# Reading an Interface: A Minibinder on a Putative Gamma-Glutamylcyclotransferase

## The target and its site

The target was a putative gamma-glutamylcyclotransferase from Oceanospirillaceae, possibly a single domain of the full protein. Enzymes of this name release 5-oxoproline from gamma-glutamyl compounds.

Target sequence: MDRLFTYGTLMIPEVIDTVLGRPAGCASHAELPDYACFRVRNCQFPAILAASGHATHGRLYQDIAPTAFQRLDLYEGALYQRCRVCVRLDDGRSLDAWTYVLHGRYRAQLTRESWDYEYFVSRQLEGFLKRLRGSA

The binder was a 74-residue helical minibinder.

Starting binder sequence: SEEERLERRKKLFKKMIKKLKKAGIDAEKYEKALESKDDPKKLAAAFVDAYFEAINNGLLTEEEAVEIYLFMQR

Predicted structure:
């Protein structure tokens, strides 16, 4: 059992629950220091890379099973790499967790634009879920 | 089924290759990767490379980009 920090599509309960094939459980707000989060070029999803002085806001899931991480690895694929990081909770605690960082091979694909989470949820999520569920 | 998903992923890869070639973009490395079974990591990387080359050249609709993205991750 381990922790997962999410900052993109996996922050959305319907997405992560579909990927896992079961409820992921409760999530906490968390911050990942020294990582920058930007939109991927011509795509509707974000990625993070190490960047001193930046911070990435997201959600922390606890008690994620080893089999769940196998599913998450397949979901994130070759675009991302699973990395060990230290996140900060709202109460000031720091916890180690897994997260998915943009694979260095694709560094040039990271823009300096913020990912439009509201636009994704309001305009794209329904179609995204339909295709995600249909691929199972 | 797993077989249906693998066949669909192969179809999407071929679709990207066809679009690249129609646009005059060299796709030989992607064709070689599609035919190879020597290294699953190299095949997965080639798929993502082809995706970015296609999308960055405006060759994919928004619907196609989402569909291929989801199979890139599988």

The starting design met the target mainly through its helices 3 and 4. Helix 3 lay along the target loop from Val40 to Cys43 and reached Leu79, Arg105, Tyr106 and Gln109. There, the binder's Phe52 packed among Val40, Leu79, Tyr106 and Gln109, Asp49 formed a salt bridge with Arg105, and Asn56 hydrogen-bonded to Asn42 and Gln109. Helix 4 covered a patch both greasy and basic, formed by the target's Phe45, Phe128, Arg131 and Leu132. The binder's last two residues, Gln73 and Arg74, made little contact.

Every structure and every binding effect described here was calculated; none was measured in a laboratory. Each variant was built from the running best, which was replaced only when a variant was predicted to bind better.

## Helices 3 and 4 over the Cys43 loop

The first variant put glutamine in place of Glu62 and glutamic acid in place of Tyr69, both on helix 4. Together the changes were likely a setback, and the starting design remained the running best. Glu62 had only grazed the target's Gln44 and Gln124, and Gln62 held nothing steadily. Tyr69 had packed against Phe45 and Phe128, whereas Glu69 rested on Cys43. The salt bridge from the binder's Glu63 to Arg131 also disappeared. A charged side chain probably suited the two phenylalanines less well than an aromatic ring, though the pair of changes was not separated.

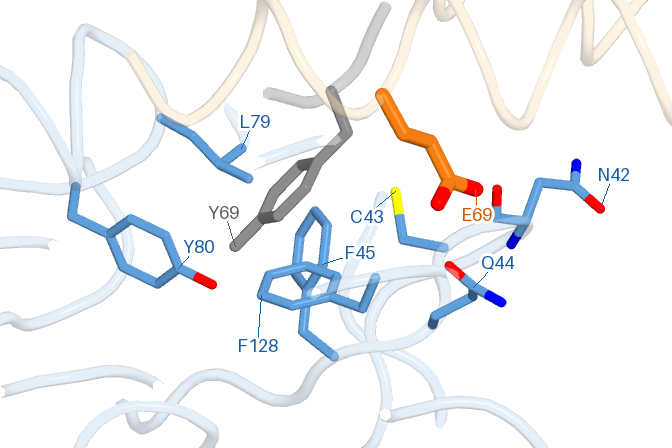
Glutamic acid in place of Tyr69, with the old side chain in gray, the new one in orange and target residues Asn42, Cys43, Gln44, Phe45, Leu79, Tyr80 and Phe128 in blue. In every panel, a dashed line is a polar contact in that particular model; the text goes by what most predictions agree on, which may be fewer bonds.

The next variant carried valine in place of Tyr51 on helix 3 and glutamine in place of Glu63 on helix 4. Binding after these changes was predicted to be weaker, so the running best stood. Tyr51 had packed on the target's Cys43; Val51 found no lasting partner. Glu63 had paired with Arg131, but Gln63 made only passing contact there and with Gln44. The binder also moved, and Asn56 lost its hydrogen bonds to Asn42 and Gln109, while Glu62 gained a salt bridge with Arg39. One plausible factor is that neutral glutamine cannot form a salt bridge with arginine.

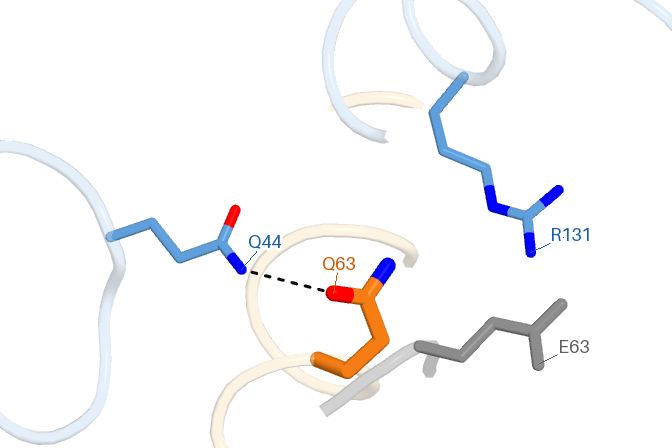
Glutamine in place of Glu63, shown with target residues Gln44 and Arg131.

## Phe52 and its neighbours on helix 3

Tryptophan in place of Phe52 was tested alone. Predicted affinity following this change turned out far lower, and the running best was kept. Phe52 had packed on the target's Val40, Leu79, Tyr106 and Gln109. With Trp52 the model could not place the binder reliably, so there were no new contacts to compare and no structural explanation to draw from them.

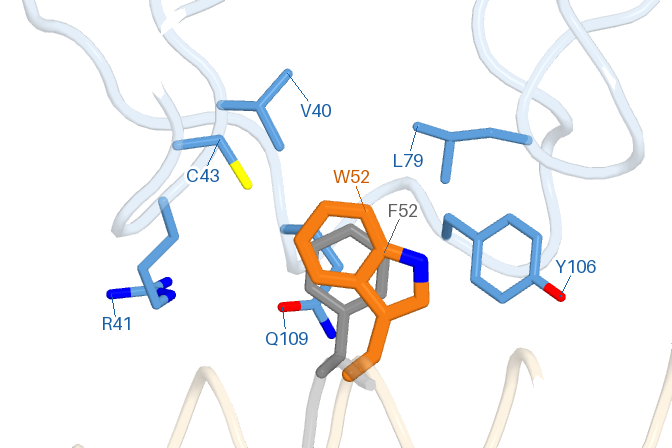
Tryptophan in place of Phe52, shown with target residues Val40, Arg41, Cys43, Leu79, Tyr106 and Gln109.

A triple variant followed: histidine in place of Arg5 on helix 1, with tryptophan in place of Val48 and serine in place of Asn56, both on helix 3. The combination was likely a severe setback, and it was not carried forward. Arg5 had hydrogen-bonded through its side chain to the backbone of the target's Ser135, Val48 had packed on Ala78 and Tyr106, and Asn56 had bonded to Asn42 and Gln109. No trustworthy arrangement emerged for the variant. Tryptophan's bulk may have been hard to fit where valine had sat, but three changes at once leave the cause open.

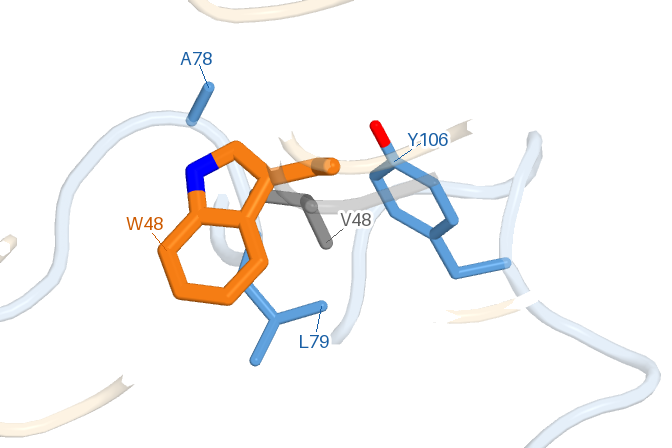
Tryptophan in place of Val48, shown with target residues Ala78, Leu79 and Tyr106.

## The C-terminal tail and the helices beside it

Arginine in place of Gln73 altered the tail, just beyond helix 4. Binding after this change was predicted to be weaker, and the running best was unchanged. Gln73 had only brushed the target's Leu74 and Gly77. Arg73 gained a great deal: packing on Phe45, Tyr75 and Glu76, a salt bridge with Glu76, a hydrogen bond to Tyr80, and backbone pairing with Tyr75, Glu76 and Gly77. Meanwhile Val66 lost its packing on Phe128, and Leu70 its packing on Leu132. Those losses on helix 4 may have outweighed the gains, but the contacts alone do not settle it.

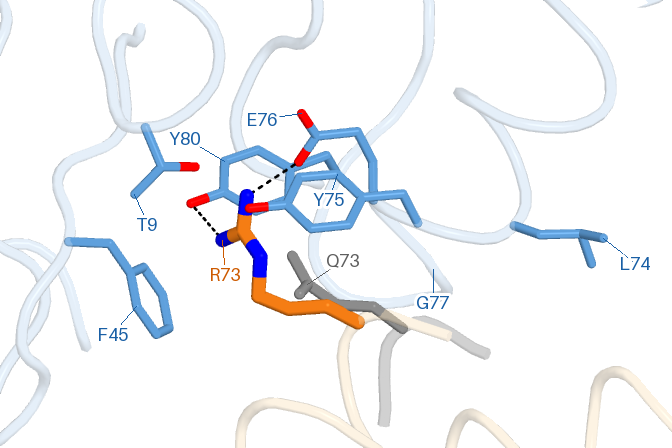
Arginine in place of Gln73, shown with target residues Thr9, Phe45, Leu74, Tyr75, Glu76, Gly77 and Tyr80.

The next variant combined tyrosine in place of Val48 on helix 3 with aspartic acid in place of Glu67 on helix 4. Predicted affinity following the two changes turned out far lower, and the running best remained. Val48 had packed on the target's Ala78 and Tyr106, and Glu67 had formed a salt bridge with Arg131. Once more the model gave no dependable placement. A ring much larger than valine may have been poorly accommodated at position 48, but the change at Glu67 could also have contributed.

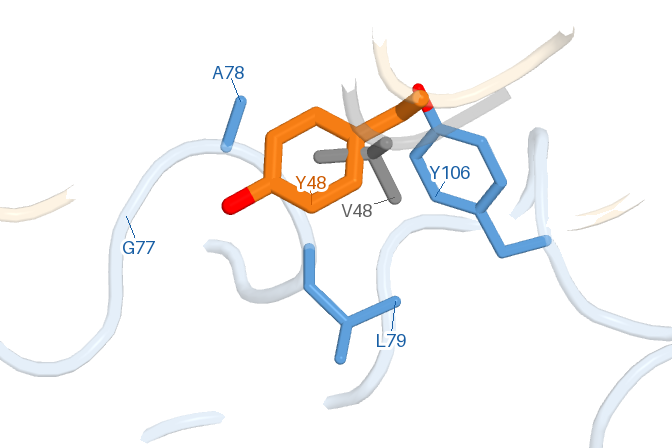
Tyrosine in place of Val48, shown with target residues Gly77, Ala78, Leu79 and Tyr106.

Three changes then came together: glutamic acid in place of Val66 on helix 4, arginine in place of Gln73 and glutamine in place of Arg74. The combination was likely an improvement, and it became the running best. Val66 had packed on the target's Phe128 and Arg131; Glu66 instead formed a salt bridge with Arg131 and a hydrogen bond to Gln44. Arg73 packed on Phe45, Tyr75 and Tyr80, hydrogen-bonded to both tyrosines and paired with Glu76. Gln74, where Arg74 had held nothing steadily, packed on Leu74 and joined Tyr75 backbone to backbone. Opposite charges at Glu66 and Arg131 probably helped. Arg73 alone had not improved the earlier background, but the share owed to each change here is unknown.

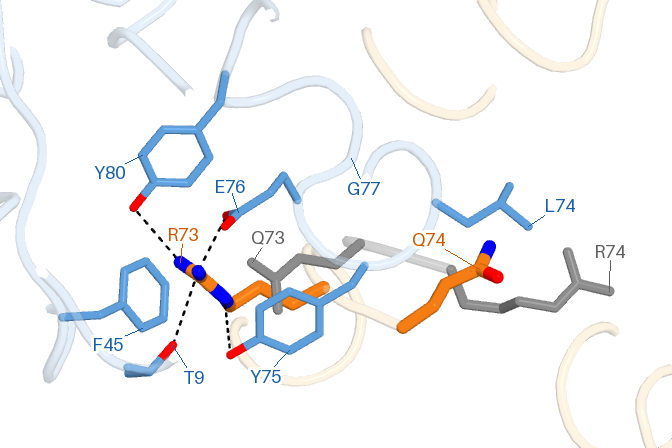
Arginine in place of Gln73 and glutamine in place of Arg74, shown with target residues Thr9, Phe45, Leu74, Tyr75, Glu76, Gly77 and Tyr80.

Asparagine in place of Phe52 was next paired with leucine in place of Glu67. Binding after these changes was predicted to be much weaker, so the running best held. Phe52 still packed on the target's Val40, Leu79, Tyr106 and Gln109, while Glu67 had no steady contact in this background. The variant's position on the target could not be modelled with confidence. Losing a large aromatic side chain for a small polar one is a likely contributor, though the leucine was not tested separately.

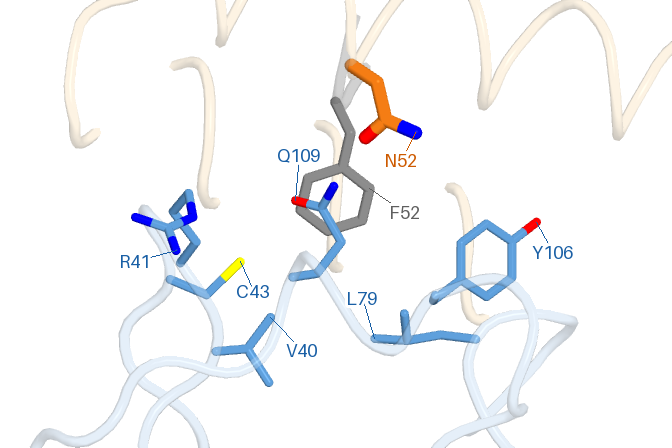
Asparagine in place of Phe52, shown with target residues Val40, Arg41, Cys43, Leu79, Tyr106 and Gln109.

## Helix 3 beside Asn42

Glutamine in place of Glu2 on helix 1 accompanied serine in place of Ile55 on helix 3. Predicted affinity following the pair turned out higher, and both changes were carried forward. Position 2 had no steady target contact before or after. Ile55 had packed on the target's Asn42; Ser55 kept that packing and added a hydrogen bond. A polar side chain facing polar Asn42 is the more visible reason for the gain, although glutamine's contribution was not isolated.

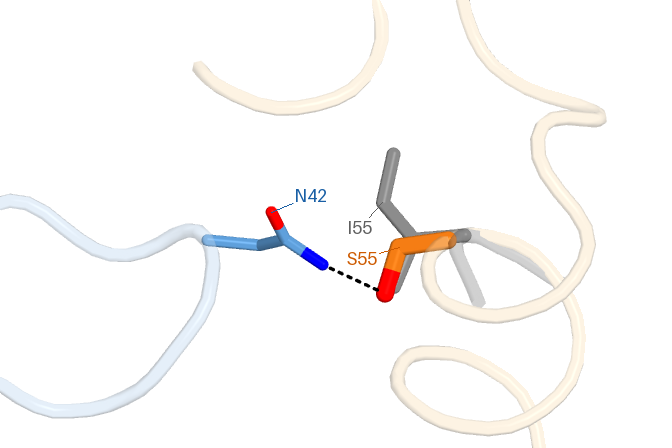
Serine in place of Ile55, shown with target residue Asn42.

Leucine in place of Phe52 was a single change. It was likely a severe setback, and the running best was retained. Phe52 at this stage packed on the target's Val40, Cys43, Leu79, Tyr106 and Gln109. With Leu52 the predicted complex lost its definition. Leucine is greasy but smaller and not aromatic, which suggests that hydrophobic character alone did not suffice here.

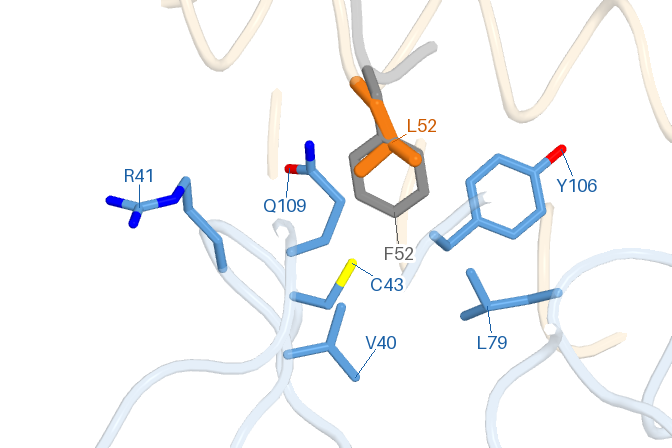
Leucine in place of Phe52, shown with target residues Val40, Arg41, Cys43, Leu79, Tyr106 and Gln109.

## Where helix 4 meets the tail

Tyrosine in place of Arg73 changed only the tail. Binding after this change was predicted to be stronger, and the variant became the running best. Arg73 had packed on the target's Phe45, Tyr75 and Tyr80 and paired with Glu76. Tyr73 gave up the salt bridge but packed on Thr9, Phe45, Tyr75, Glu76, Tyr80 and Phe128, kept a hydrogen bond to Tyr80, and made another to Arg131 through its own backbone. An aromatic ring probably suited these aromatic neighbours better than a charged chain.

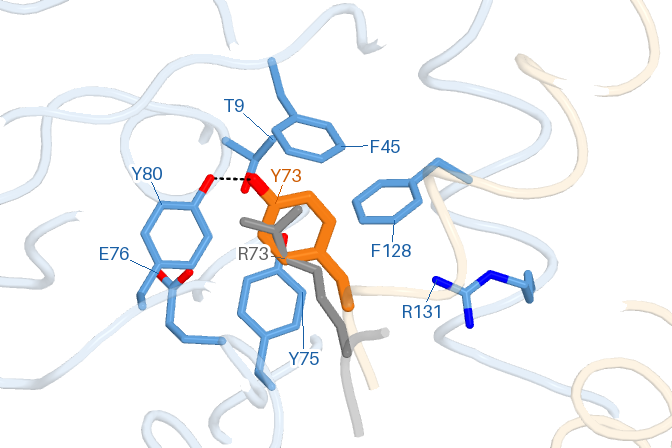
Tyrosine in place of Arg73, shown with target residues Thr9, Phe45, Tyr75, Glu76, Tyr80, Phe128 and Arg131.

Tryptophan in place of Phe71 tested the end of helix 4. Predicted affinity following this change turned out essentially unchanged, and the running best kept its phenylalanine. Both side chains packed on the target's Arg131, which fits the neutral result. Tyr73 lost its backbone hydrogen bond to Arg131, with no clear predicted cost.

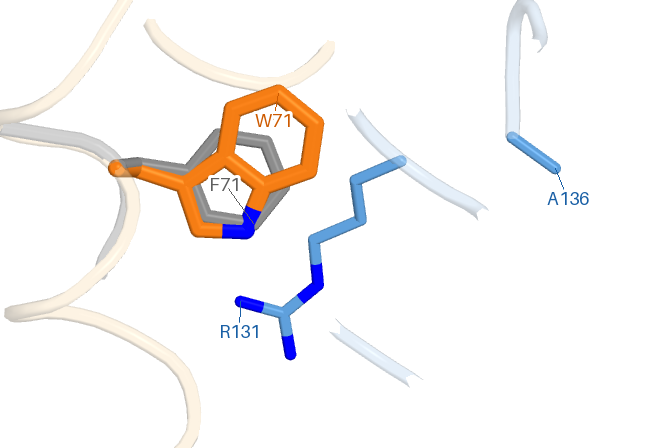
Tryptophan in place of Phe71, shown with target residues Arg131 and Ala136.

Another triple variant carried phenylalanine in place of Tyr51, methionine in place of Leu70 and isoleucine in place of Met72. The set was likely a setback, and none of it was carried forward. Phe51 still packed on the target's Asn42 and Cys43 but lost the side-chain hydrogen bond to the backbone of Asn42. Met70 kept contact with Gln124 and Phe128 and gained Arg131, but gave up Phe45, Phe120 and a backbone hydrogen bond to Arg131. Ile72 packed on Phe45 and Leu79, where Met72 had touched several residues lightly. Phenylalanine's missing hydroxyl may have mattered, but the three effects cannot be divided.

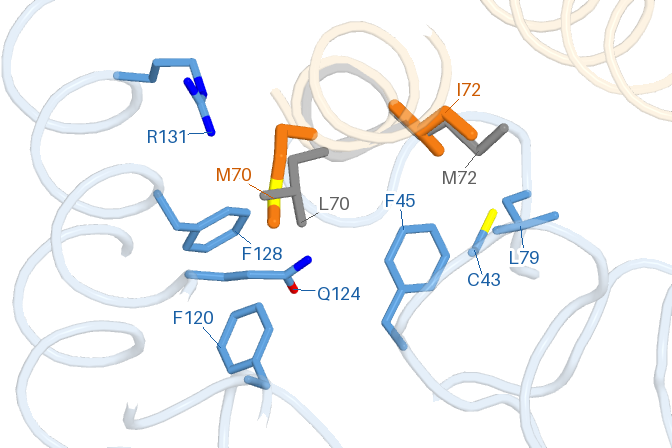
Methionine in place of Leu70 and isoleucine in place of Met72, shown with target residues Cys43, Phe45, Leu79, Phe120, Gln124, Phe128 and Arg131.

## Helix 3 along the Val40 loop

Tryptophan in place of Phe52 was now joined by glycine in place of Ser55. Binding after the two changes was predicted to be weaker, leaving the running best in place. This time a pose was found: Trp52 kept the packing on the target's Val40, Leu79, Tyr106 and Gln109 and hydrogen-bonded to the backbone of Arg41. Gly55, however, lost all steady contact with Asn42, and the binder's Asn56 lost its bonds to Asn42 and Gln109. Glycine has no side chain to replace serine's hydrogen bond, a likely part of the loss, though tryptophan's share is unresolved.

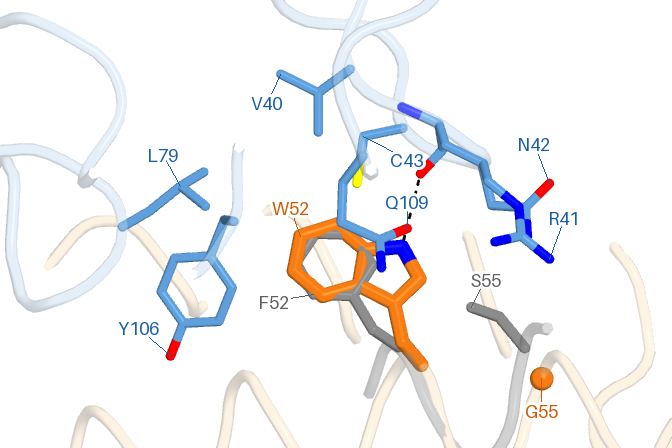
Tryptophan in place of Phe52 and glycine in place of Ser55, shown with target residues Val40, Arg41, Asn42, Cys43, Leu79, Tyr106 and Gln109.

## The tail among the target's aromatics

Leucine in place of Tyr73 was tried alone. Predicted affinity following this change turned out lower, and Tyr73 stayed. Leu73 still packed on the target's Phe45, Tyr75 and Phe128, but lost Thr9, Glu76 and Tyr80, along with both hydrogen bonds. Leucine has neither a ring nor a hydroxyl, a probable reason for the poorer result.

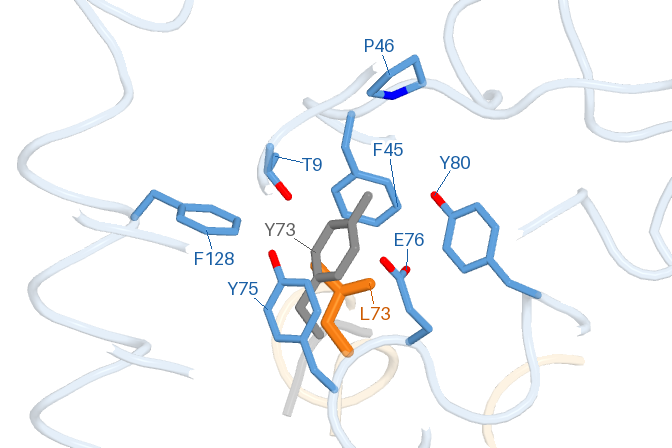
Leucine in place of Tyr73, shown with target residues Thr9, Phe45, Pro46, Tyr75, Glu76, Tyr80 and Phe128.

Tryptophan in place of Tyr73 kept an aromatic side chain at the same position. It too was likely a setback, and the running best was unaltered. Trp73 packed only on the target's Tyr75 and Leu132, without the hydrogen bonds to Tyr80 and Arg131. Its larger ring system may not have fitted where tyrosine had, so aromaticity alone appeared insufficient.

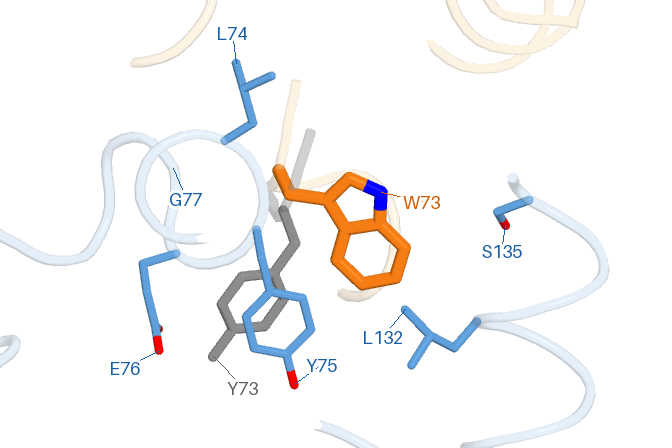
Tryptophan in place of Tyr73, with the old binder laid onto the new pose and target residues Leu74, Tyr75, Glu76, Gly77, Leu132 and Ser135 shown.

Valine in place of Tyr73 offered a smaller side chain. Binding after this change was predicted to be weaker, and the running best was again kept. Val73 packed only on the target's Phe45 and Tyr75, and both of tyrosine's hydrogen bonds were gone. Its small size probably left much of the former contact unfilled.

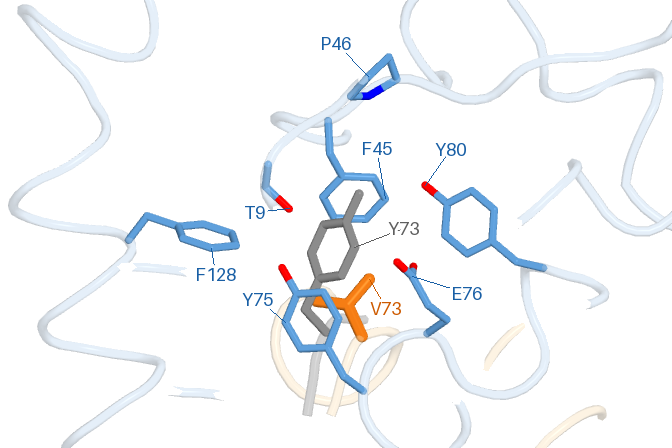
Valine in place of Tyr73, shown with target residues Thr9, Phe45, Pro46, Tyr75, Glu76, Tyr80 and Phe128.

## Arg105 and the Gln44 loop

Glutamine in place of Asp49 on helix 3 was combined with phenylalanine in place of Tyr69 on helix 4. Predicted affinity following these changes turned out far lower, and neither was adopted. Asp49 had formed a salt bridge with the target's Arg105 and a hydrogen bond to Tyr106; Gln49 merely skimmed Tyr106. Phe69 kept its packing on Cys43, Gln44 and Phe45 but lost Asn42 and the hydrogen bonds to Gln124 and the backbone of Gln44. The binder shifted, and a new salt bridge from Glu66 to Arg131 did not rescue the prediction. Losing both a charge and a hydroxyl probably hurt, in proportions that cannot be assigned.

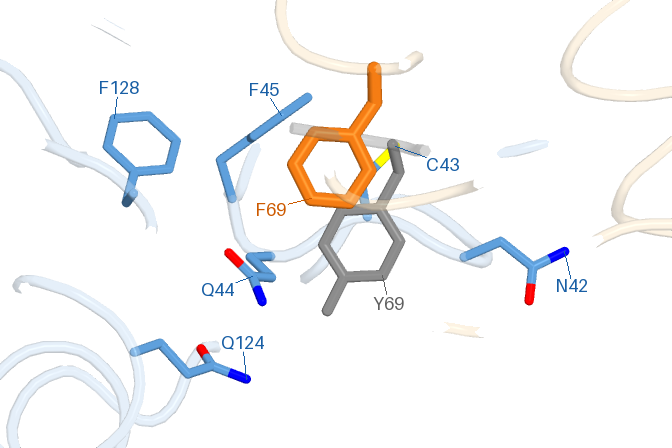
Phenylalanine in place of Tyr69, shown with target residues Asn42, Cys43, Gln44, Phe45, Gln124 and Phe128.

## The finished interface

The overall best was the variant that introduced Tyr73. Relative to the start it carried Gln2, Ser55, Glu66, Tyr73 and Gln74, and its predicted binding was far stronger.

Final binder sequence: SQEERLERRKKLFKKMIKKLKKAGIDAEKYEKALESKDDPKKLAAAFVDAYFEASNNGLLTEEEAEEIYLFMYQ

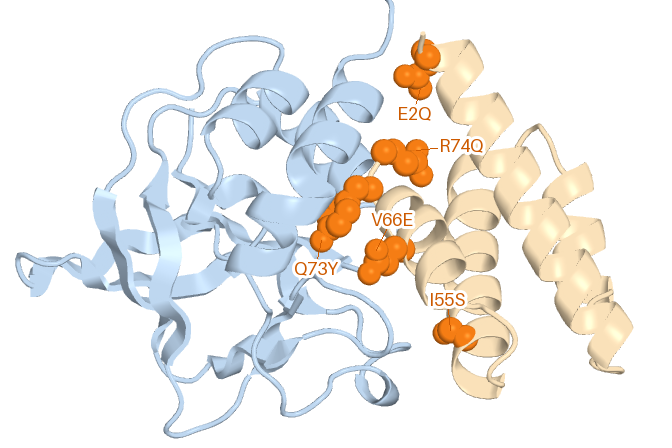
The whole final complex, with the target in pale blue, the binder in pale orange and the side chains that differ from the start as orange spheres.

## What this target wants from a binder

The predictions favored phenylalanine at position 52, against the target's Val40, Leu79, Tyr106 and Gln109. Leucine and tryptophan were each much worse alone, and asparagine failed in company. Nearby, they favored a compact valine at 48 and an acid at 49 facing Arg105, though the alternatives there were tested only alongside other changes. Facing Asn42, a small polar serine at 55 looked better than isoleucine or glycine, with the same reservation.

The clearest lesson came from position 73. Among the target's Phe45, Tyr75, Tyr80 and Phe128, tyrosine was predicted to surpass arginine, leucine, tryptophan and valine, each in a single-change comparison. The site seemed to want a ring of tyrosine's size that could also hydrogen-bond.

Tyrosines at 51 and 69, beside the loop from Asn42 to Phe45, combined packing with hydrogen bonds. Their replacements accompanied poorer predictions, but never alone. Glutamic acid at 66 belonged to a favorable combination, first pairing with Arg131 and finally contacting Tyr119. Position 71 tolerated either phenylalanine or tryptophan against Arg131.

The predictions therefore advise against disturbing Phe52, placing bulky rings at 48, or giving up the acid at 49 and the tyrosine hydroxyls without testing each change separately. They also advise against judging a change by its new contacts alone: Arg73 first gained many and still fared worse.